# Reworking a minibinder against the transcriptional antiterminator Rof

The target is the transcriptional antiterminator Rof from Gammaproteobacteria incertae sedis.

Target sequence: MSDDYTPIDCGLYSRFEVAIMHRCRLRLSWSDVTGTAHIDTVMPLDLETREGSEYLIAESSLGDAIRLRLDLITSFDPVDECIE

Starting binder: NPFFSPAETRRRFEKKMRRNGGMFRASVREGRLSLAEARRAFEAQVDVELLARIFGVSEEELLEAFVREVLRAN

Computed backbone of the complex, before any changes:
Amino acid sequence: MSDDYTPIDCGLYSRFEVAIMHRCRLRLSWSDVTGTAHIDTVMPLDLETREGSEYLIAESSLGDAIRLRLDLITSFDPVDECIE
Amino acid sequence: NPFFSPAETRRRFEKKMRRNGGMFRASVREGRLSLAEARRAFEAQVDVELLARIFGVSEEELLEAFVREVLRAN
């Protein structure tokens, strides 16, 4: 159950920043800390570092604010053509 | 950028480059990578042309910012 954060590479990190800068919705898959898989289309809002872990701050498809630890995100696809 | 002011765009750029340089700082300081190797690794991971365009900087400025952050003393 120990859940140490592993920093993601610079390429993946910059893809999130680009999506935020372009207001580009993302289809994300992630595992929560209990191991349950999730898929949602989110609006990425910001990147936050807190206590040594890095998070994507996003708005869920239901309008809720969510905080997703970057190393638990398993796939990510832009759904808008705002990133070339 | 039509969604962020020039000041906010600059702040995000600087935050991003601080994070990117920080990923290599210990390895370079401890001699596990040369600075040139760190720069090449960064360039292999990141679409420098796209990133520079998004943040309104030149590719040269982006890579110089990366190097500056890798070498930052704190």

Every complex described here is modelled, and every binding outcome is a prediction rather than a measurement.

## Design 1: R12P

Set against the parent sequence, R12P is predicted to bind far worse. Arg12, in the binder's first helix, forms salt bridges with target Glu17 and Asp46 and rests against Met21. With proline, no reliable bound arrangement emerges. The lost positive charge is a likely cause, and proline may also distort the helix.

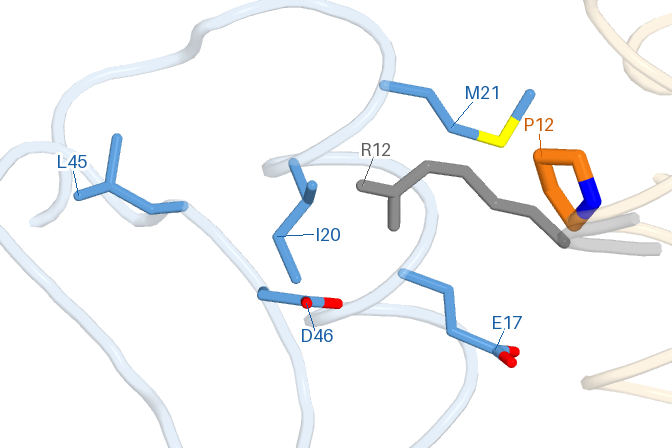
R12P near target Glu17, Met21 and Asp46, with the old side chain gray, the new one orange and target residues blue. Here and below, any dashes link polar atoms that lie close in one sampled model; the description keeps to bonds found in a majority of the models.

## Design 2: F4T

The model says F4T weakens the interface. Phe4 sits in the binder's N-terminal loop and lies against target Ile20 and Met21. The threonine variant cannot be placed with confidence, plausibly because a small polar side chain covers these two hydrophobic residues poorly.

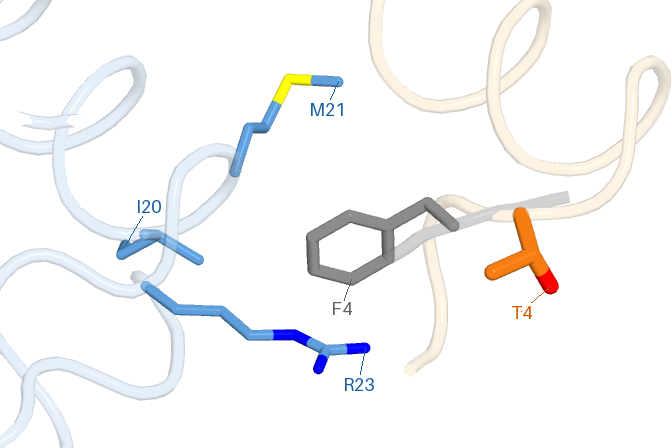
F4T beside target Ile20, Met21 and Arg23.

## Design 3: I54W

With I54W, predicted binding moves downward. Ile54, in the binder's third helix, fits against target Val18, Met21 and His22, whereas the tryptophan variant has no dependable docking position. Both residues are hydrophobic, so the trouble is probably the bulk of the indole ring.

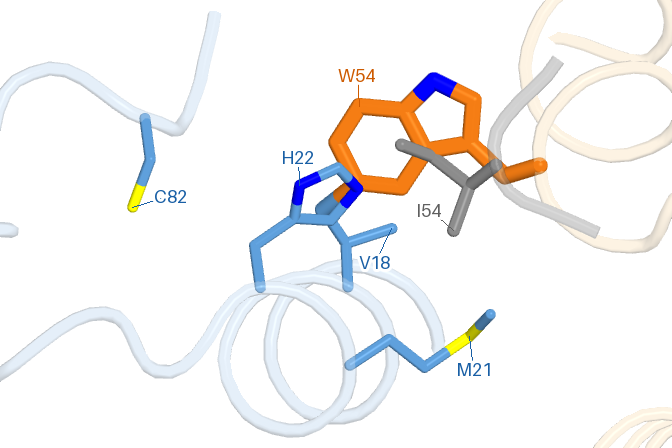
I54W with target Val18, Met21, His22 and Cys82.

## Design 4: V46T

Compared with the parent sequence, V46T is judged about equivalent in predicted binding. Binder Val46, in the loop after the second helix, leans on target Cys10. Threonine only grazes target Cys10, Gly11 and Ser14, but its similar size and branching may explain why it is tolerated. Valine stays.

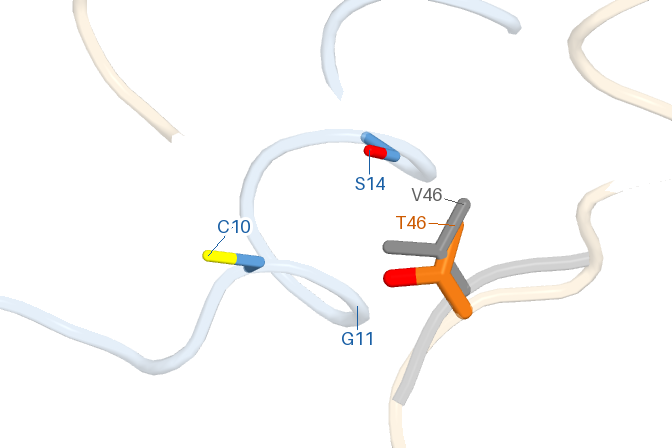
V46T next to target Cys10, Gly11 and Ser14.

## Design 5: F3L

According to the model, F3L leaves binding about where it was. In the binder's N-terminal loop, Phe3 contacts target His22 and Arg23, while leucine contacts Met21 and Arg23. Binder Asn1 and Arg12 also lose touch with target Met21, which suggests some latitude at this end of the interface. The replacement is not kept.

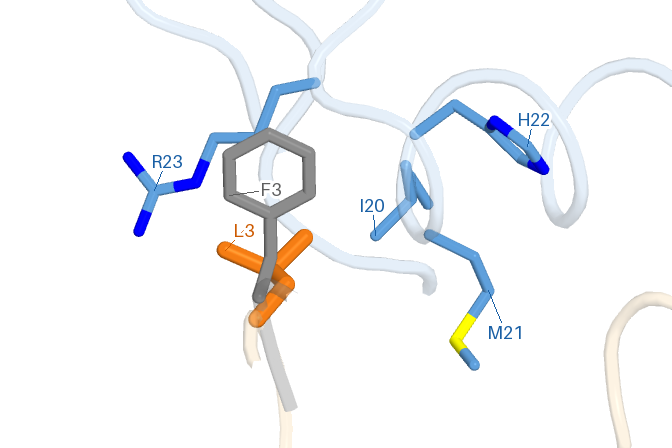
F3L alongside target Met21, His22 and Arg23.

## Design 6: R12N

For R12N, the predicted direction is sharply downward. Asparagine is short and neutral, so it cannot reproduce arginine's salt bridges to target Glu17 and Asp46, and no convincing complex forms in the model. Since proline fares similarly, the loss of charge and reach is the simplest shared explanation.

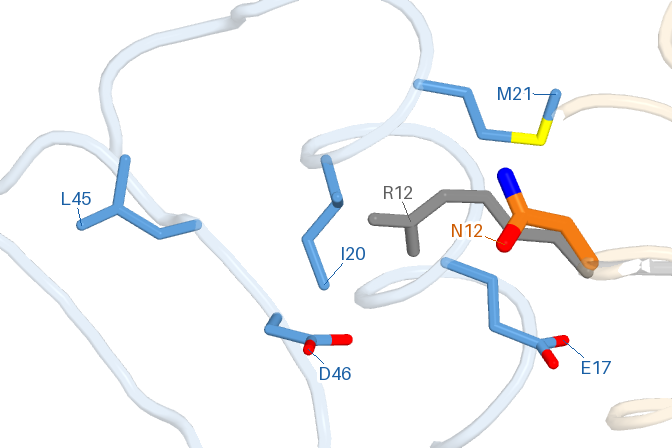
R12N with target Glu17, Met21 and Asp46.

## Design 7: F4W

The F4W variant is predicted to bind worse than the parent sequence. Phenylalanine's fit against target Ile20 and Met21 gives way to an uncertain placement of the binder. Being aromatic is apparently not enough at this loop position, and the larger double ring may be the wrong shape.

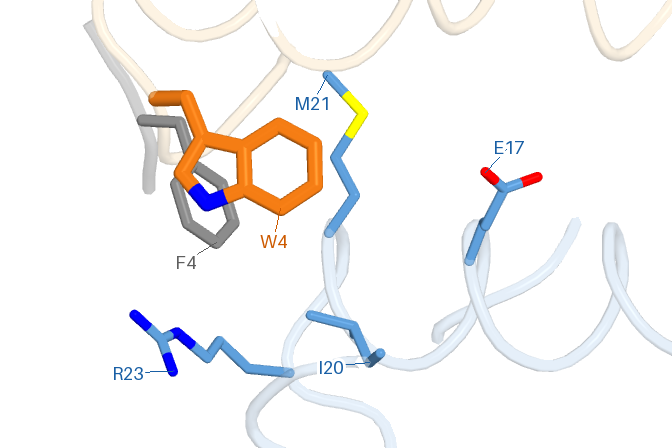
F4W near target Glu17, Ile20, Met21 and Arg23.

## Design 8: R19L

The model has R19L greatly weakening the interface. Arg19, in the binder's first helix, hydrogen-bonds to the backbone of target Ile8, lies against Tyr13 and forms a salt bridge with Glu54. Leucine can supply neither polar interaction, which may be why the variant finds no trustworthy binding position.

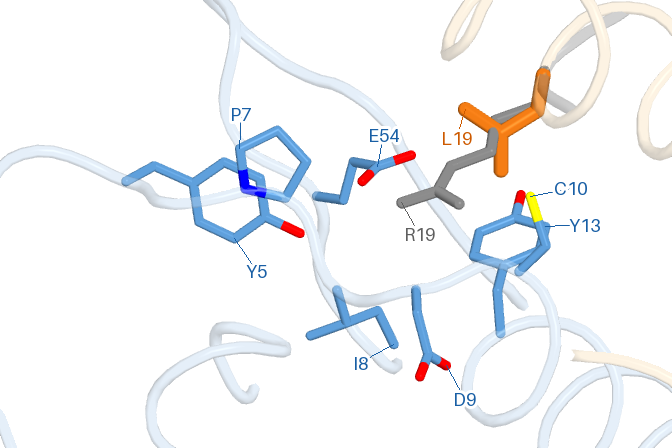
R19L overlaid on the parent's pose, with target Ile8, Tyr13 and Glu54.

## Design 9: V46F

V46F sends predicted binding steeply down. Binder Val46 sits directly against target Cys10, and with phenylalanine the model cannot settle on a complex. Given that threonine is tolerated, this loop site probably has room for only a small side chain.

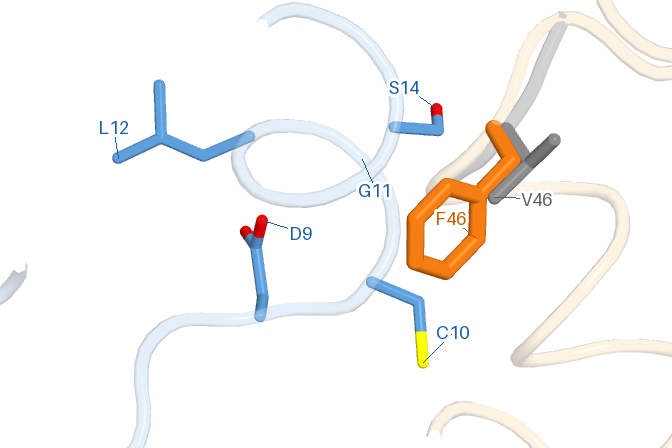
V46F superimposed on the parent's pose, near target Cys10, Gly11 and Ser14.

## Design 10: R19N

Relative to the parent sequence, R19N comes out far worse in predicted binding. No credible arrangement replaces the one in which arginine engages target Ile8, Tyr13 and Glu54. Polar asparagine and nonpolar leucine both fall well short, suggesting that this position needs arginine's length and charge.

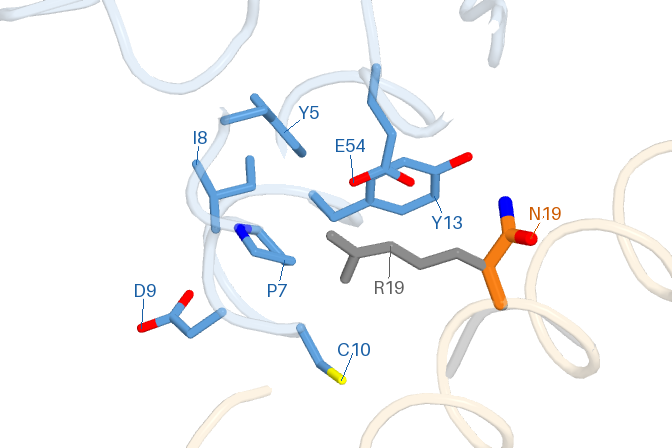
R19N laid onto the parent's pose, with target Ile8, Tyr13 and Glu54.

## Design 11: I54V

The model says I54V greatly strengthens the interface. Valine keeps isoleucine's contacts with target Val18 and Met21 but drops His22, and binder Asn1 no longer rests on target Met21. These losses do not explain the gain. Taken with the tryptophan result, it may be that a smaller side chain lets the third helix seat more comfortably. I54V becomes the parent sequence.

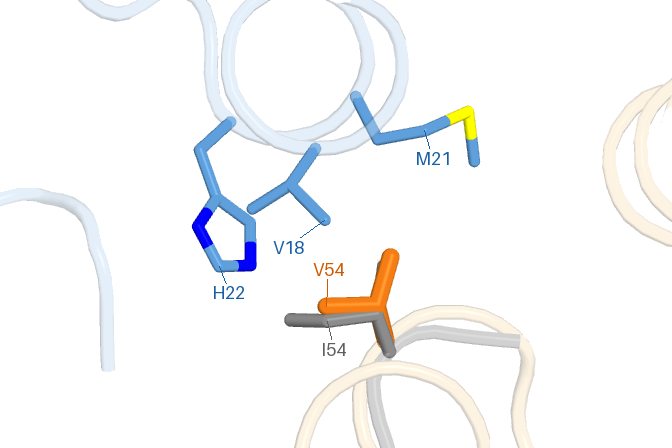
I54V against target Val18, Met21 and His22.

## Design 12: F24V

With F24V, predicted binding falls a long way. Phe24, in the binder's first helix, only brushes target Cys10, and valine makes no consistent target contact. So small a change hardly accounts for the result. One possibility is that valine, a poor helix former, unsettles the binder itself.

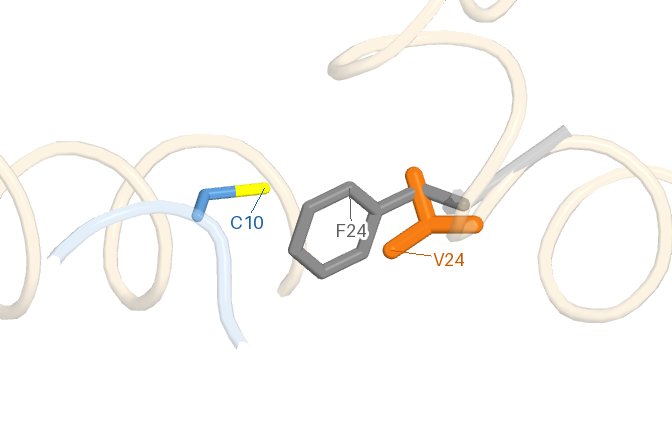
F24V and target Cys10.

## Design 13: N20Q

Weighed against the parent sequence, N20Q is predicted to bind better. Asn20, in the binder's first helix, simply touches target Cys10. Glutamine keeps that contact and adds hydrogen bonds to the Cys10 backbone and to target Ser14, probably thanks to its extra methylene.

Elsewhere, binder Lys15 gains a salt bridge with target Asp46, and binder Phe24 and Gln45 close in on Cys10, although binder Lys16 stops packing against Ser14. The parent sequence is now I54V+N20Q.

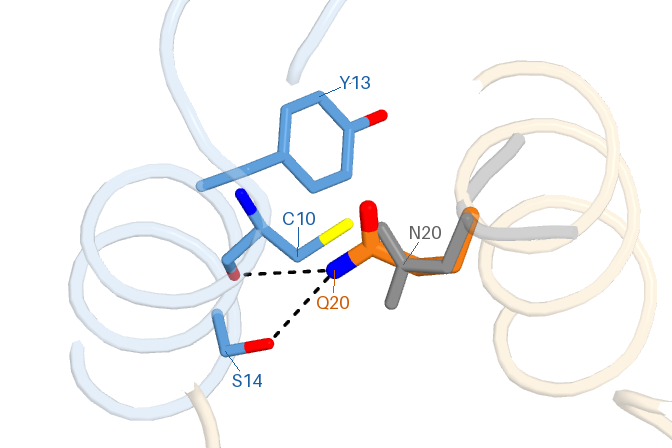
N20Q with target Cys10, Tyr13 and Ser14.

## Design 14: F4Y

In the model, F4Y leaves the interface about as strong as before. Tyrosine preserves the ring's contacts with target Ile20 and Met21 and adds hydrogen bonds to the Ile20 backbone and Arg23. These bring no clear benefit, perhaps because they merely replace bonds to water. The binder keeps Phe4.

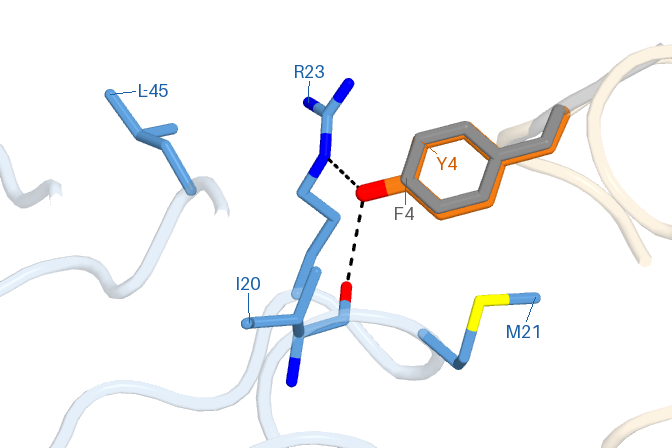
F4Y beside target Ile20, Met21 and Arg23.

## Design 15: S27D

For S27D, predicted binding shows no real movement. Neither serine nor aspartate makes lasting contact with the target from this spot in the binder's first helix, so the new charge presumably has little to act on. Serine is retained.

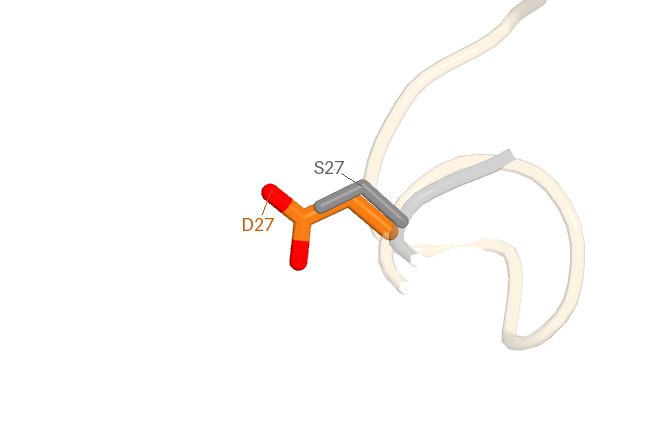
S27D, with no target residue close enough to be drawn.

## Design 16: F4L

The F4L variant's predicted binding is judged far worse than that of the parent sequence. Leucine still reaches target Met21 but loses Ile20, and binder Thr9 also parts from Met21. Of the residues tried here, only tyrosine matches phenylalanine, which points to a need for a single flat, six-membered ring.

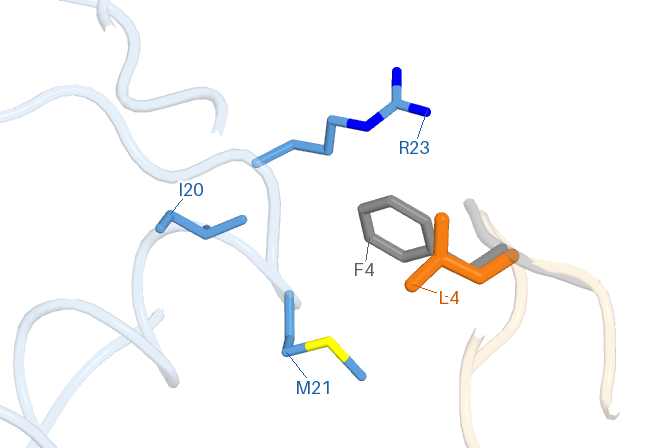
F4L near target Ile20, Met21 and Arg23.

## Design 17: K16F

The model finds that K16F strengthens the interface. In the parent's first helix, Lys16 hydrogen-bonds to target Ser14 and lies against Glu17. Phenylalanine spreads across target Tyr13, Ser14 and Glu17. Binder Arg12 regains its salt bridge with Glu17, while binder Gln20 loses its hydrogen bond to Ser14.

Broad coverage of this target helix seems to be worth more than the hydrogen bonds given up. The parent sequence becomes I54V+N20Q+K16F.

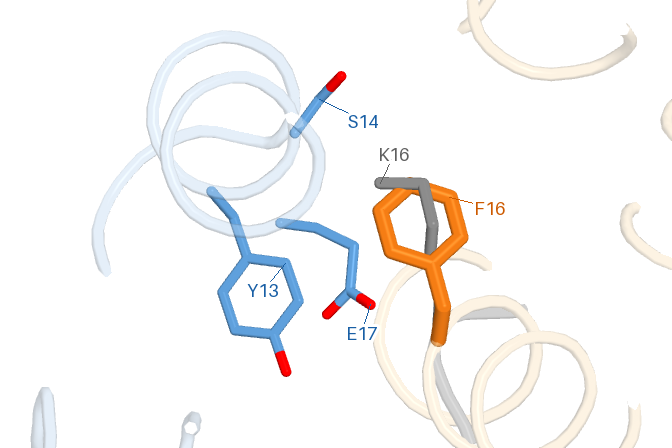
K16F against target Tyr13, Ser14 and Glu17.

## Design 18: Q45S

With Q45S, predicted binding stays roughly level. Gln45, in the binder's second helix, contacts target Cys10 and hydrogen-bonds to its backbone, whereas serine only skims Cys10 and Gly11. Other binder residues around Cys10 may make that bond dispensable. The replacement is not carried forward.

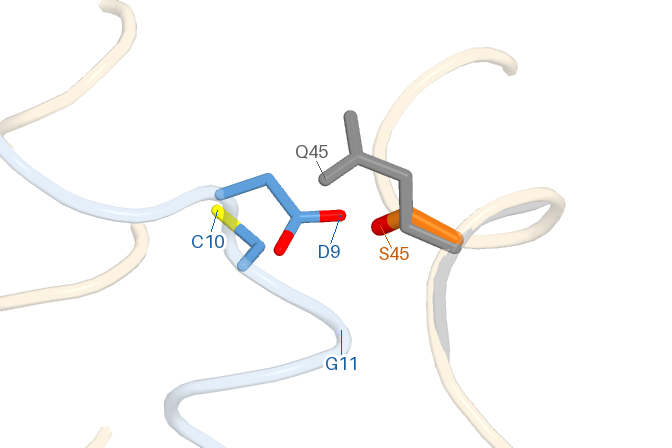
Q45S next to target Asp9, Cys10 and Gly11.

## Design 19: F24E

Compared with the parent sequence, F24E is predicted to bind about equally well. Binder Phe24 now rests on target Cys10; glutamate gives up that contact, and binder Gln45 also stops packing there. The ring therefore looks nonessential. Glutamate suits helices better than valine does, which could reconcile this with F24V, although the two have different parents. Phe24 stays.

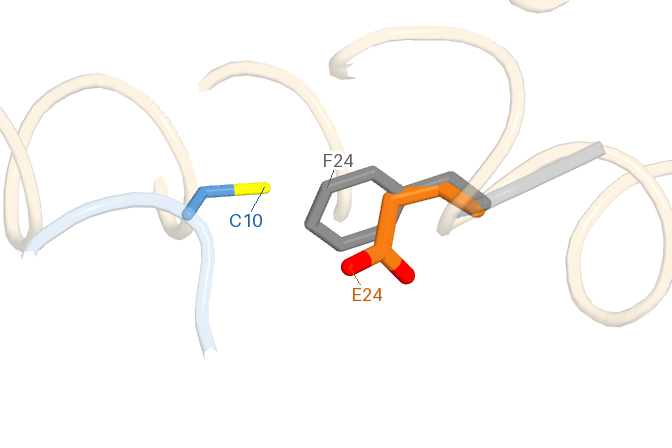
F24E and target Cys10.

## The resulting binder

The best design overall is I54V+N20Q+K16F. It is predicted to bind far better than the starting binder, and its interface is modelled with confidence.

Final sequence: NPFFSPAETRRRFEKFMRRQGGMFRASVREGRLSLAEARRAFEAQVDVELLARVFGVSEEELLEAFVREVLRAN

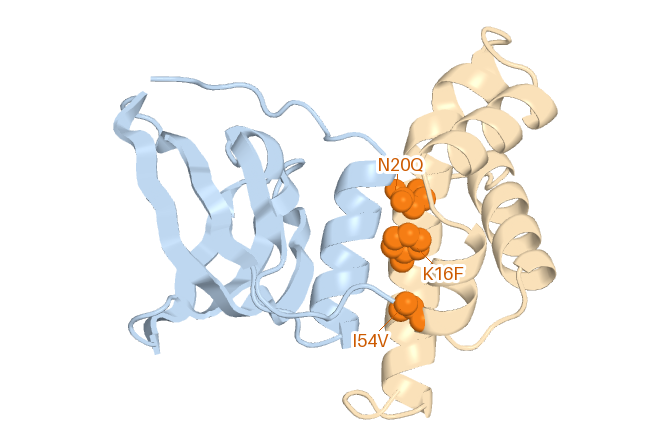
The final complex, with the target pale blue, the binder pale orange and the side chains of I54V+N20Q+K16F as orange spheres.

## What Rof wants from a binder

The predictions favor long, positively charged side chains at binder positions 12 and 19. Arg12 pairs with target Glu17 and Asp46, while Arg19 links target Glu54, Tyr13 and the Ile8 backbone. On the same binder helix, they favor phenylalanine at 16 to cover target Tyr13, Ser14 and Glu17, and glutamine at 20 to reach the Cys10 backbone.

The hydrophobic contacts appear sensitive to size and shape. Binder position 4 does best with phenylalanine or tyrosine over target Ile20 and Met21. Position 54 prefers compact valine, which meets target Val18, Met21 and, in the final complex, His22 again. Position 46 takes valine or threonine beside target Cys10.

Binder positions 3, 27 and 45 each tolerate the one replacement tried, and position 24 accepts glutamate. The predictions argue against removing either key arginine, adding a bulky ring at 46 or 54, placing valine at 24, or using threonine, leucine or tryptophan at 4.